# A nanobody against a Paenibacillus FeS cluster biogenesis protein

How can one small binding surface suit both greasy and charged chemistry? This site sets methionines beside acidic side chains, a lysine and several polar groups, spread over strands, loops and a helix. A binder has to cover the nonpolar atoms without stranding a charge away from water.

The target is an FeS cluster biogenesis domain-containing protein from Paenibacillus, possibly just one domain of it. All structures and binding effects here are computed, and none is measured.

Target sequence: MMIQLTEAAEQKLKGKLSNSPGVIRLIHDSEGCGCVMSAVPGLEIIEQPGENDVALDTKASYPIYMSRNHEVFFEEALMLDLNSSGLHFRLSSTGQTYSTNVKLVDRRLKA

Starting nanobody: QVQLQESGGGLVQPGGSLRLSCAASGTSSSLKDMGWYRQAPGKERELVASIFSRGSTLYAESVEGRFTISRDNVKNTLYLQMNSLKPEDTAMYYCRDFYRRSWGQGTQVTVSS

Predicted complex (target, then binder):
């Protein structure tokens, strides 16, 4: 499973990582905005990958992970771009657009 | 403003080849993240192939091994080499500049006997 980032998306994520240790995780969030029956893709910054996280194949300058439990929800080849507003992300495959409003949530512990 | 103009479409027989071009004008910057989309009648526009600033590529499963995306930054031109064409490849093909958020006008590819 692979994910490729446009330069715009890569720069935005790099800015959010900043100088702190962290990695990116792509998720299938089943607890979306009050619609418990719907799941949406999301991005997280986490301190380090967990036991069930796998690295996605990517040429991005930093590693990107996904939980093994979430692989079933995504196709093999993914693209991440900024959306038209430039505030959030657009996640797609060659066959579909998953979302044009993928949000990034920083889950790292604050000291 | 960047302008994108596709060319190289046409009518071919199954098993034939075409090379699509997308010329970018109105910019002095080199091409970065670019893609080819296609739209068949009654269907949604779909991504066929992408090429990224870091040189990686993505292909739709239906065209992998048959189509090759490339770019020439001396000429500011994106290419799609299409080999072993099938009737299912019949569509209007569009060039996309992801960095500048631009679309071309499209070039028609028709594969029929």
């Amino acid at each position: 499973m692979m994910i490729q980032l446009t330069e715009a998306a890569e720069q935005k994520l790099k800015g959010k990582l900043s100088n702190s240790p962290g990695v990116i995780r792509l998720i299938h969030d089943s607890e979306g905005c009050g619609c418990v029956m719907s799941a949406v893709p999301g991005l997280e910054i986490i301190e380090q990958p967990g036991e069930n996280d796998v690295a996605l194949d990517t040429k991005a300058s930093y590693p990107i992970y996904m939980s093994r439990n979430h692989e079933v929800f995504f196709e093999e080849a993914l693209m991440l771009d900024l959306n038209s507003s430039g505030l959030h992300f657009r996640l797609s495959s060659t066959g579909q657009t998953y979302s044009t409003n993928v949000k990034l949530v920083d889950r790292r512990l604050k000291a | 403003q960047v302008q994108l103009q596709e060319s190289g479409g046409g009518l071919v027989q199954p098993g034939g080849s075409l090379r699509l071009s997308c010329a970018a004008s109105g910019t002095s910057s080199s091409l970065k993240d670019m893609g080819w989309y296609r739209q068949a009648p009654g269907k949604e526009r779909e991504l066929v192939a992408s090429i990224f600033s870091r040189g990686s590529t993505l292909y739709a499963e239906s065209v992998e091994g048959r189509f090759t995306i490339s770019r020439d930054n001396v000429k500011n031109t994106l290419y799609l080499q299409m080999n072993s064409l099938k009737p299912e490849d019949t569509a209007m093909y569009y060039c996309r500049d992801f960095y500048r958020r631009s679309w071309g006008q499209g070039t028609q590819v028709t594969v029929s006997s």

Numbering runs sequentially along each chain and follows no antibody scheme. Every edit is in the binder, and each step is made on and compared with the baseline, the best design so far.

## CDR3 and its surroundings

### Step 1: What does p.Phe98Asp do?

Prediction: The edit is predicted to impair binding. Phe98, in the binder's CDR3, rests against target Met79, whereas the aspartate variant has no reliable docked position. A small charged group is probably a poor partner for methionine, especially with target Asp81 nearby. The starting design remains the baseline.

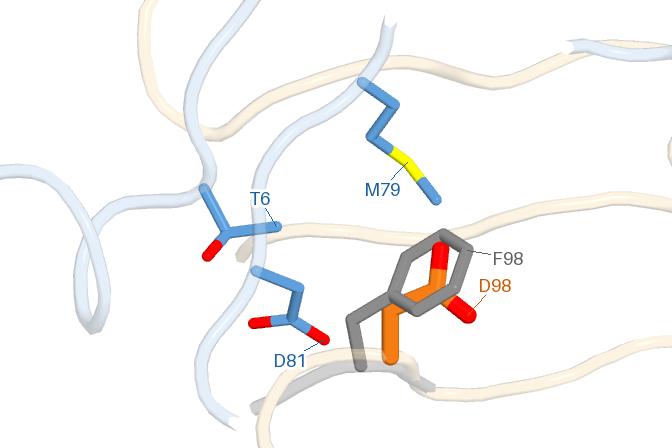
The edit p.Phe98Asp, laid onto the earlier pose, with the old side chain gray, the new one orange and target Thr6, Met79 and Asp81 blue. In every panel, a dashed line is a polar contact in that particular model; the text counts only contacts that most of the models share.

### Step 2: How does p.Ser50Ala + p.Arg101His fare?

Prediction: There is a large predicted gain, and both edits enter the baseline. Binder Arg101 has a salt bridge to target Asp81 and a hydrogen bond to the Leu82 backbone. Histidine instead bonds to the backbone of target Asn83 and lies against Asn83 and Ser84. In CDR2, Ser50 only grazes target Met79, and alanine makes no lasting contact. A compact ring may suit this target loop better than a long, flexible cation, but the credit cannot be divided between the edits.

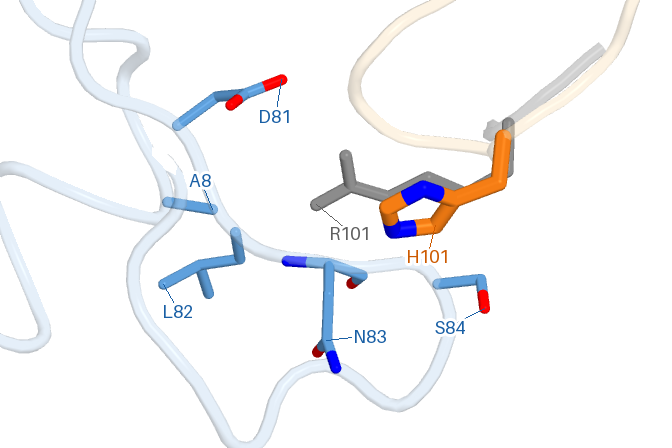
The edit p.Arg101His beside target Asp81, Leu82, Asn83 and Ser84.

## CDR2 against the strands and helix

### Step 3: What follows from p.Leu58Ser?

Prediction: The predicted effect is strongly negative, so leucine stays. In the current baseline, binder Leu58 sits against Ala77 on a target strand. With serine, the complex cannot be placed with confidence. A short hydroxyl side chain presumably leaves this nonpolar surface uncovered.

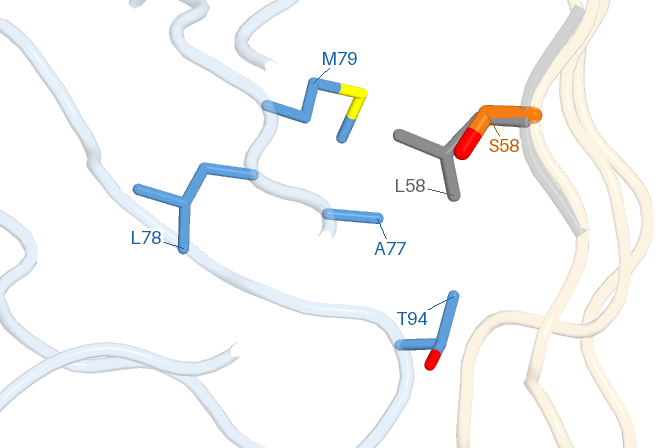
The edit p.Leu58Ser, laid onto the earlier pose, near target Ala77, Leu78 and Met79.

### Step 4: And p.Ser53Phe?

Prediction: This edit is predicted to improve binding and is carried forward. Binder Ser53 now hardly reaches target Glu7, while phenylalanine spreads across Thr6, Glu7 and Glu10. Even glutamates have nonpolar stems, and covering them may explain the gain. Binder Asp33 also loses its close approach to the like charge of target Glu7, which may help, although binder Arg54 stops packing against target Glu10.

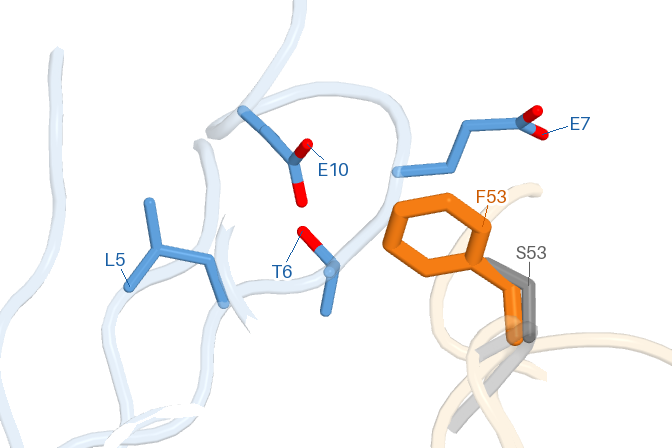
The edit p.Ser53Phe beside target Thr6, Glu7 and Glu10.

### Step 5: What happens with p.Phe52Leu?

Prediction: A large predicted loss leaves the baseline as it is. Binder Phe52 lies over target Gln4, Leu5, Thr6 and Met79. With leucine, the nanobody shifts and this position meets target Ala55 instead. Binder Lys32 no longer packs against target Glu7, and binder Ser56 loses its hydrogen bond to target Gln4. Being hydrophobic seems insufficient here: the broad, flat ring may set the binder's position.

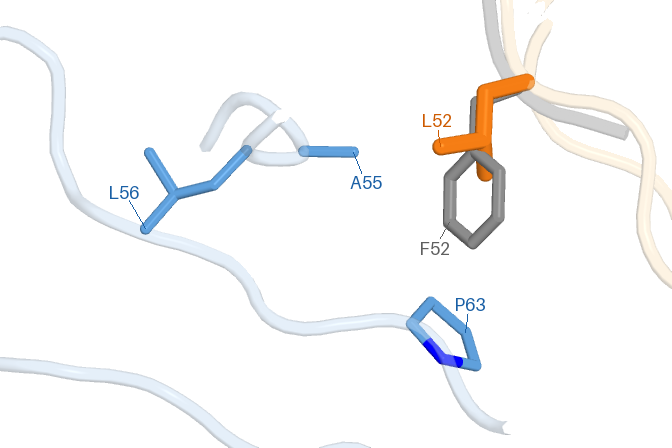
The edit p.Phe52Leu, with the old binder laid onto the new pose, near target Ala55, Leu56 and Pro63.

### Step 6: What comes of p.Phe53Trp + p.Leu58Trp?

Prediction: The pair is predicted to be strongly deleterious and is dropped. Binder Phe53 covers the start of the target helix, and Leu58 now touches target Met2, Gln4 and Met79. With two tryptophans, no dependable complex emerges. Either double ring could be too bulky for its place.

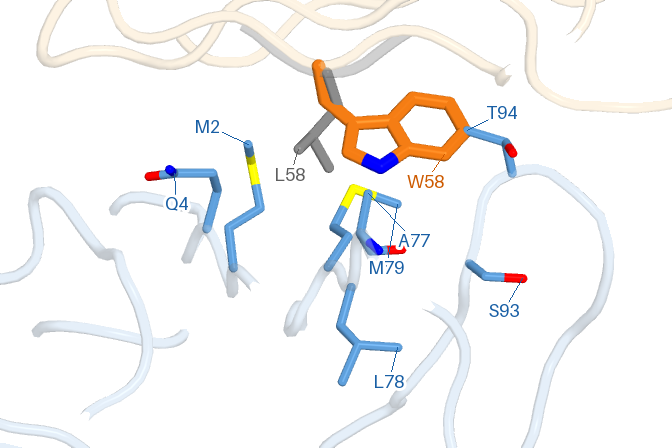
The edit p.Leu58Trp, laid onto the earlier pose, near target Met2, Gln4, Ala77 and Met79.

### Step 7: What is the effect of p.Phe52Trp + p.Tyr59Leu + p.His101Ser?

Prediction: Together they give a large predicted loss, and none is kept. The edits enlarge the binder ring over target Gln4 to Thr6, replace a tyrosine that just brushes target Thr94, and remove the histidine lying along target Asn83 and Ser84. The resulting pose is uncertain. Crowding at binder position 52 or lost contact at 101 could each be responsible.

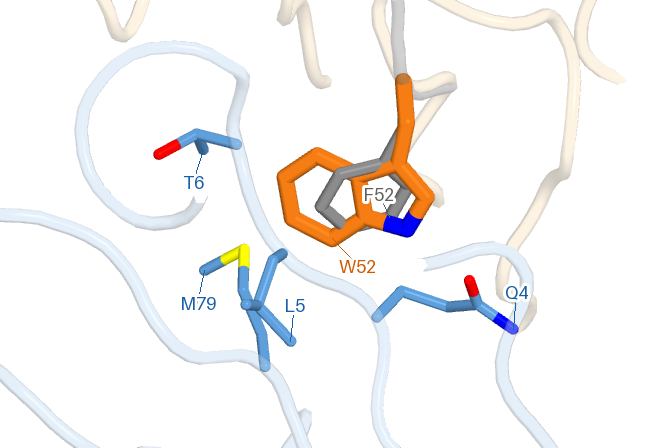
The edit p.Phe52Trp, laid onto the earlier pose, beside target Gln4, Leu5, Thr6 and Met79.

### Step 8: How does p.Phe53Tyr + p.Ser56His compare?

Prediction: The pair is predicted to be about neutral, and the baseline stands. Binder Tyr53 still covers target Thr6 and Glu7, and hydrogen-bonds to Glu10. Like serine, His56 bonds to target Gln4 and touches Gln4 and Lys59. However, binder Asp33 again comes close to target Glu7, and binder Arg54 loses its packing on target Lys59. These changes may offset the new bond, which must also compete with water.

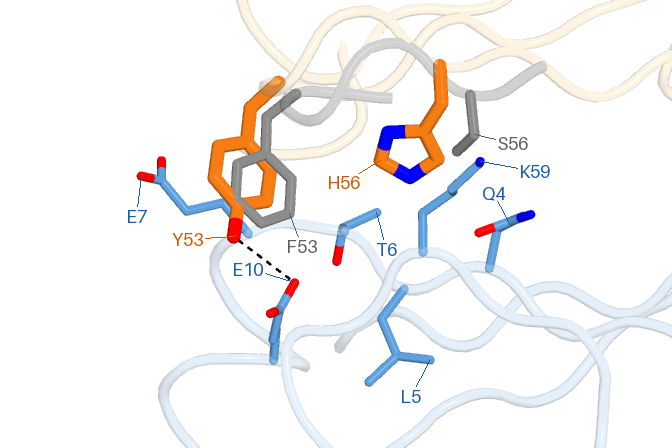
The edits p.Phe53Tyr and p.Ser56His beside target Gln4, Glu7, Glu10 and Lys59.

### Step 9: What about p.Phe53Leu + p.Tyr59Phe + p.His101Pro?

Prediction: These edits are predicted to impair binding severely and are discarded. No trustworthy arrangement replaces the old contacts. Leucine offers less flat surface to the target helix, while proline restricts the CDR3 backbone and lacks histidine's ability to donate a hydrogen bond to target Asn83. Binder Tyr59, only lightly in touch with target Thr94, loses just a hydroxyl. The individual contributions are unresolved.

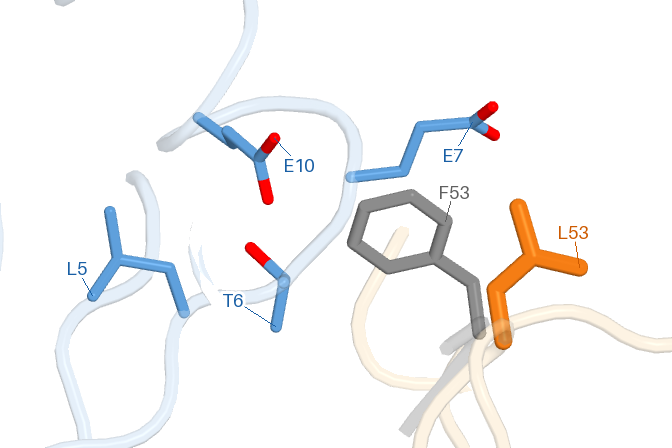
The edit p.Phe53Leu, laid onto the earlier pose, beside target Thr6, Glu7 and Glu10.

### Step 10: Where does p.Phe52Tyr + p.Phe53Met lead?

Prediction: The predicted effect is strongly negative, and both phenylalanines remain. Between them, these binder rings cover target Gln4 through Glu7, plus Glu10 and Met79. The variant finds no convincing position. Tyrosine may push a hydroxyl into a snug contact, or flexible methionine may be a poor stand-in for a rigid ring.

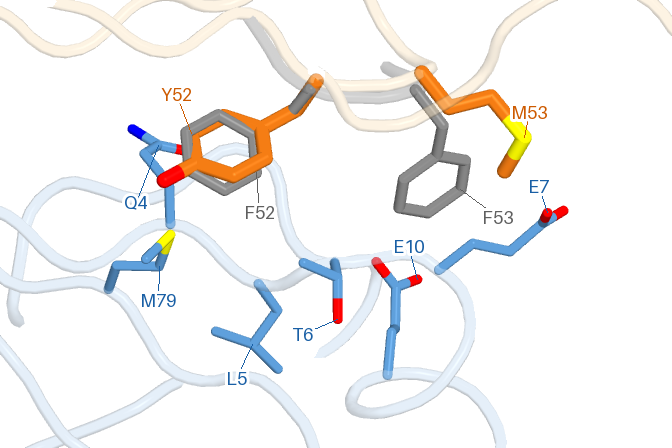
The edits p.Phe52Tyr and p.Phe53Met, laid onto the earlier pose, near target Gln4, Thr6, Glu10 and Met79.

### Step 11: What does p.Ser56Leu + p.Leu58Met change?

Prediction: A large predicted loss rules out the pair. Binder Leu56 still touches target Gln4 and Lys59 but cannot make serine's hydrogen bond. Met58 keeps contact with target Met79, yet trades Met2 and Gln4 for Ala77, Leu78 and Thr94. The larger side chains may fit the strands less well, although these contacts do not reveal which edit is costly.

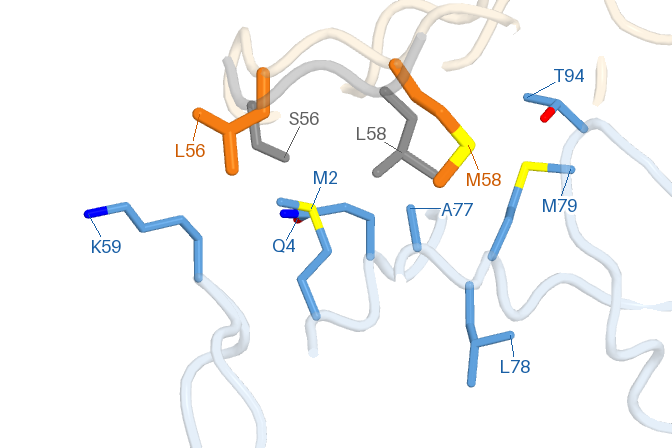
The edits p.Ser56Leu and p.Leu58Met among target Met2, Gln4, Lys59, Met79 and Thr94.

## CDR1 and CDR2

### Step 12: How does the binder respond to p.Asp33Glu + p.Phe52Asp?

Prediction: The combination is predicted to be highly deleterious and is not retained. Asp33, in the binder's CDR1, touches target Thr6 and hydrogen-bonds to the Glu7 backbone. Glutamate keeps the charge but moves it outward, while Asp52 puts a charge where a ring covered target Leu5 and Met79. Either could explain why the pose becomes unreliable.

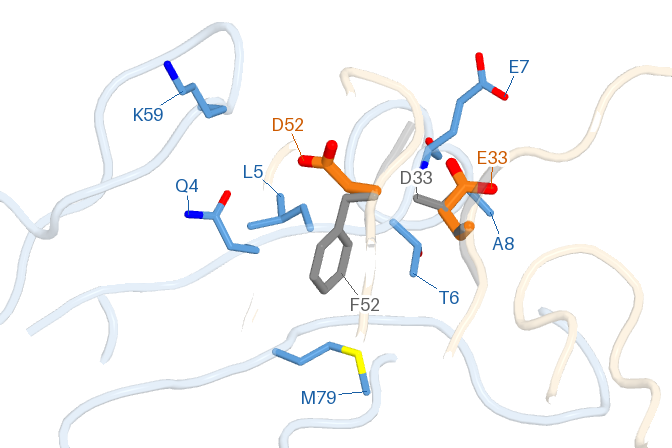
The edits p.Asp33Glu and p.Phe52Asp, laid onto the earlier pose, near target Leu5, Thr6, Glu7 and Met79.

### Step 13: What does p.Asp33Tyr do?

Prediction: This single edit brings a large predicted loss, so aspartate stays. The tyrosine variant has no well-defined complex. Backbone NH groups at the start of a helix often lack partners, and the binder's short carboxylate probably supplies one at target Glu7. A bulky phenol is unlikely to reproduce that geometry.

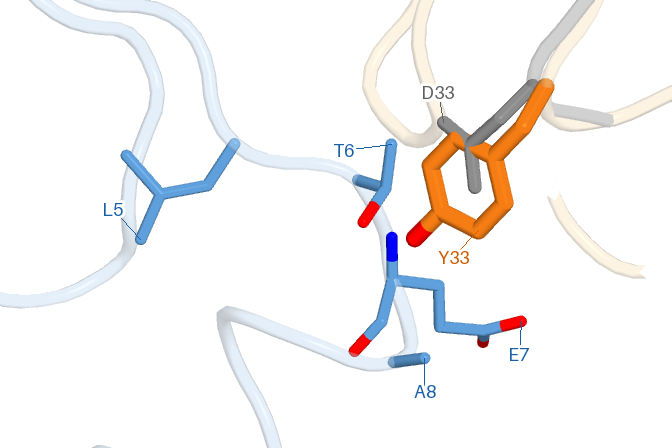
The edit p.Asp33Tyr, laid onto the earlier pose, beside target Thr6, Glu7 and Ala8.

### Step 14: What results from p.Phe53Leu + p.Leu58Pro?

Prediction: The pair is predicted to impair binding greatly, and the baseline is unchanged. The binder gives up its ring over target Glu7 and Glu10 and its leucine against target Met2, Gln4 and Met79, and the docking becomes doubtful. Proline may also distort the binder's strand. As in step 9, Leu53 comes with another change, so its own cost is unknown.

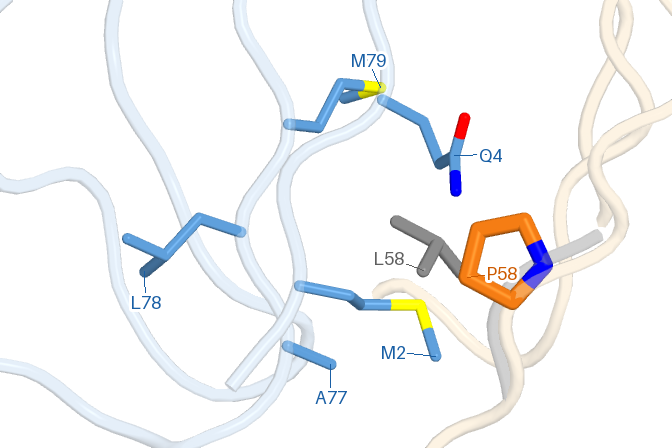
The edit p.Leu58Pro, laid onto the earlier pose, near target Met2, Gln4 and Met79.

### Step 15: How does p.Ser56Trp fare?

Prediction: The predicted effect is strongly negative, and the edit is set aside. Binder Trp56 reaches target Met2 and Asp57 as well as Gln4 and Lys59, and binder Leu58 gains contact with target Thr94. The hydrogen bond to target Gln4 disappears. Since histidine is tolerated in step 8, the very large ring may simply sit awkwardly among these mostly polar neighbors. Touching more of the target is no guarantee of a better fit.

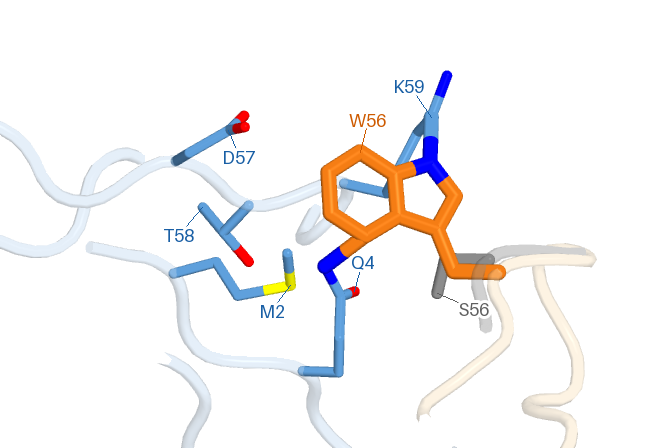
The edit p.Ser56Trp beside target Met2, Gln4, Asp57 and Lys59.

### Step 16: What follows from p.Phe52Tyr + p.Arg54Gly?

Prediction: There is a large predicted loss, and neither edit is kept. Binder Arg54 forms a salt bridge with target Glu10 and leans on Lys59. Glycine removes that side chain and may loosen CDR2, and the variant cannot be positioned reliably. Tyr52 also appears in the loss at step 10, which makes its hydroxyl a suspect without isolating it.

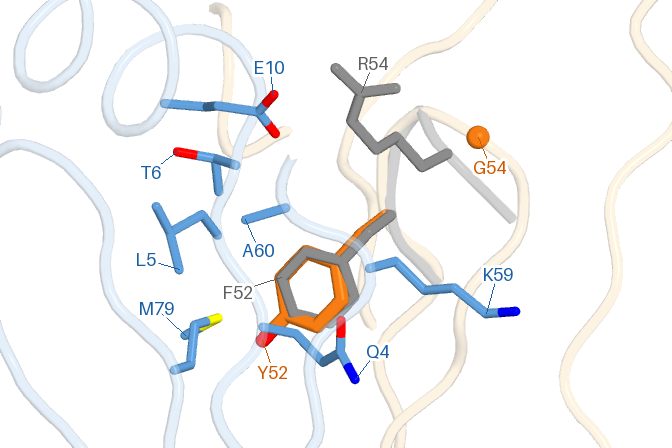
The edits p.Phe52Tyr and p.Arg54Gly, laid onto the earlier pose, near target Gln4, Glu10, Lys59 and Met79.

## Across the binding loops

### Step 17: What is the effect of p.Thr57Ser + p.Phe98Tyr?

Prediction: Predicted binding is essentially unchanged, so the baseline holds. Binder Tyr98 covers target Thr6 and Met79 just as phenylalanine does, while Ser57 gives up threonine's faint contact with target Met2. Binder Ala60 leaves target Thr94 and binder His101 loses its backbone hydrogen bond, but binder Arg96 is no longer close to the like charge of target Arg90. Taken with step 1, this suggests that position 98 suits an aromatic ring, with or without a hydroxyl.

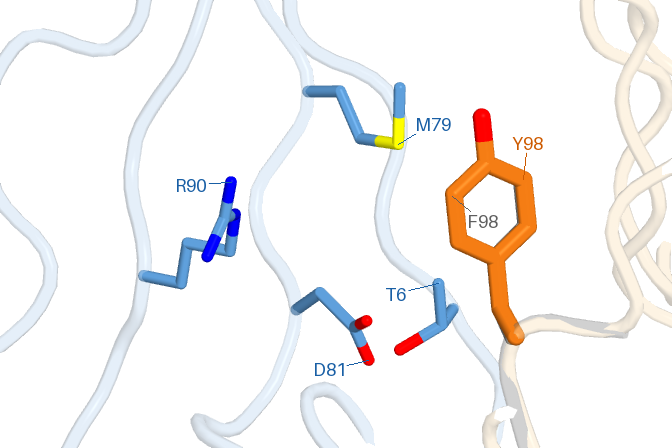
The edit p.Phe98Tyr beside target Thr6, Met79, Asp81 and Arg90.

### Step 18: What comes of p.Arg54Asn + p.Ser56Ala + p.Tyr99Met?

Prediction: The set is predicted to be beneficial, and all three edits join the baseline. Binder Asn54 replaces the salt bridge to target Glu10 with a hydrogen bond to the Lys59 backbone. Ala56 still nestles against target Gln4 and Lys59, without serine's hydrogen bond. Binder position 99 has no stable target contact before or after. Removing a positive charge beside target Lys59 may help, but no edit can be credited alone. Neither the salt bridge nor the Gln4 bond appears essential.

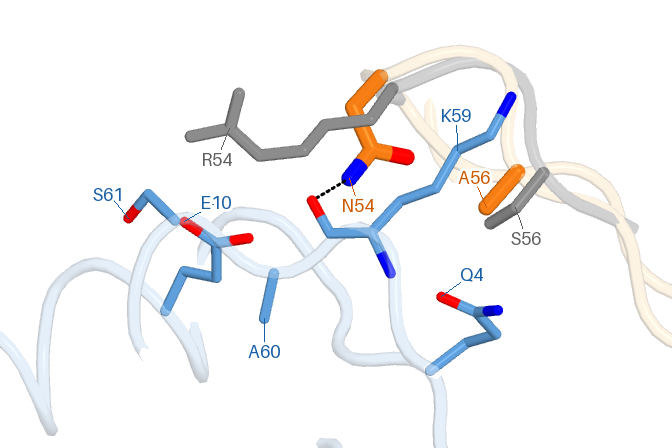
The edits p.Arg54Asn and p.Ser56Ala beside target Gln4, Glu10 and Lys59.

### Step 19: What happens with p.Asp33Arg + p.Asn54Arg + p.His101Thr?

Prediction: These edits are predicted to impair binding sharply, and none is adopted. They replace the binder residues that hydrogen-bond to the target backbone at Glu7, Lys59 and Asn83, leaving no credible pose. Arginine might seem a natural match for the acidic target helix, but it cannot accept a hydrogen bond as Asp33 probably does. Earlier baselines accommodate Arg54, so suspicion falls more on positions 33 and 101.

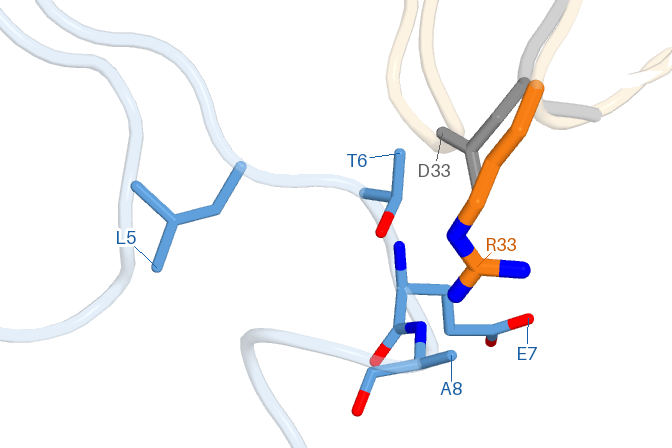
The edit p.Asp33Arg, laid onto the earlier pose, beside target Thr6, Glu7 and Ala8.

## What this target wants from a binder

The best design is the baseline from step 18, carrying p.Ser50Ala + p.Ser53Phe + p.Arg54Asn + p.Ser56Ala + p.Tyr99Met + p.Arg101His. It shows a large predicted gain over the start, and its interface is modelled with confidence.

Final nanobody: QVQLQESGGGLVQPGGSLRLSCAASGTSSSLKDMGWYRQAPGKERELVAAIFFNGATLYAESVEGRFTISRDNVKNTLYLQMNSLKPEDTAMYYCRDFMRHSWGQGTQVTVSS

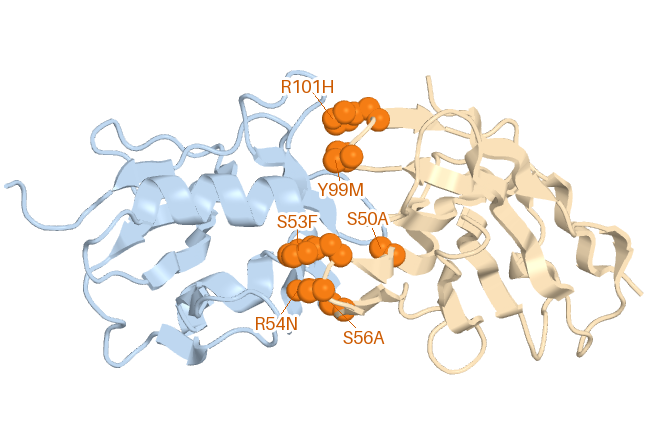
The whole final complex, with the target pale blue, the binder pale orange and side chains that differ from the start as orange spheres.

The predictions favor a nonpolar center of well-matched shape. Binder Phe52 covers target Gln4 to Thr6 and Met79, Leu58 lies on the strands beside it, and an aromatic ring at 98 also meets Met79. Phenylalanine at 53 covers the start of the target helix, with tyrosine a plausible alternative.

Around that center, they favor compact polar groups that reach the target backbone: binder Asp33 to Glu7, Asn54 to Lys59 and His101 to Asn83. The last two, like the small Ala56, are supported only as parts of combined edits. Binder Lys32 keeps its salt bridge to target Glu7, and framework Leu47 and Ala60 meet target Thr94, though no step edits these positions.

The predictions argue against leucine at binder position 52, serine at 58, aspartate at 98, tyrosine at 33 and tryptophan at 56. Extra bulk and salt bridges are no assurance of a predicted gain here, and fit appears to count for more.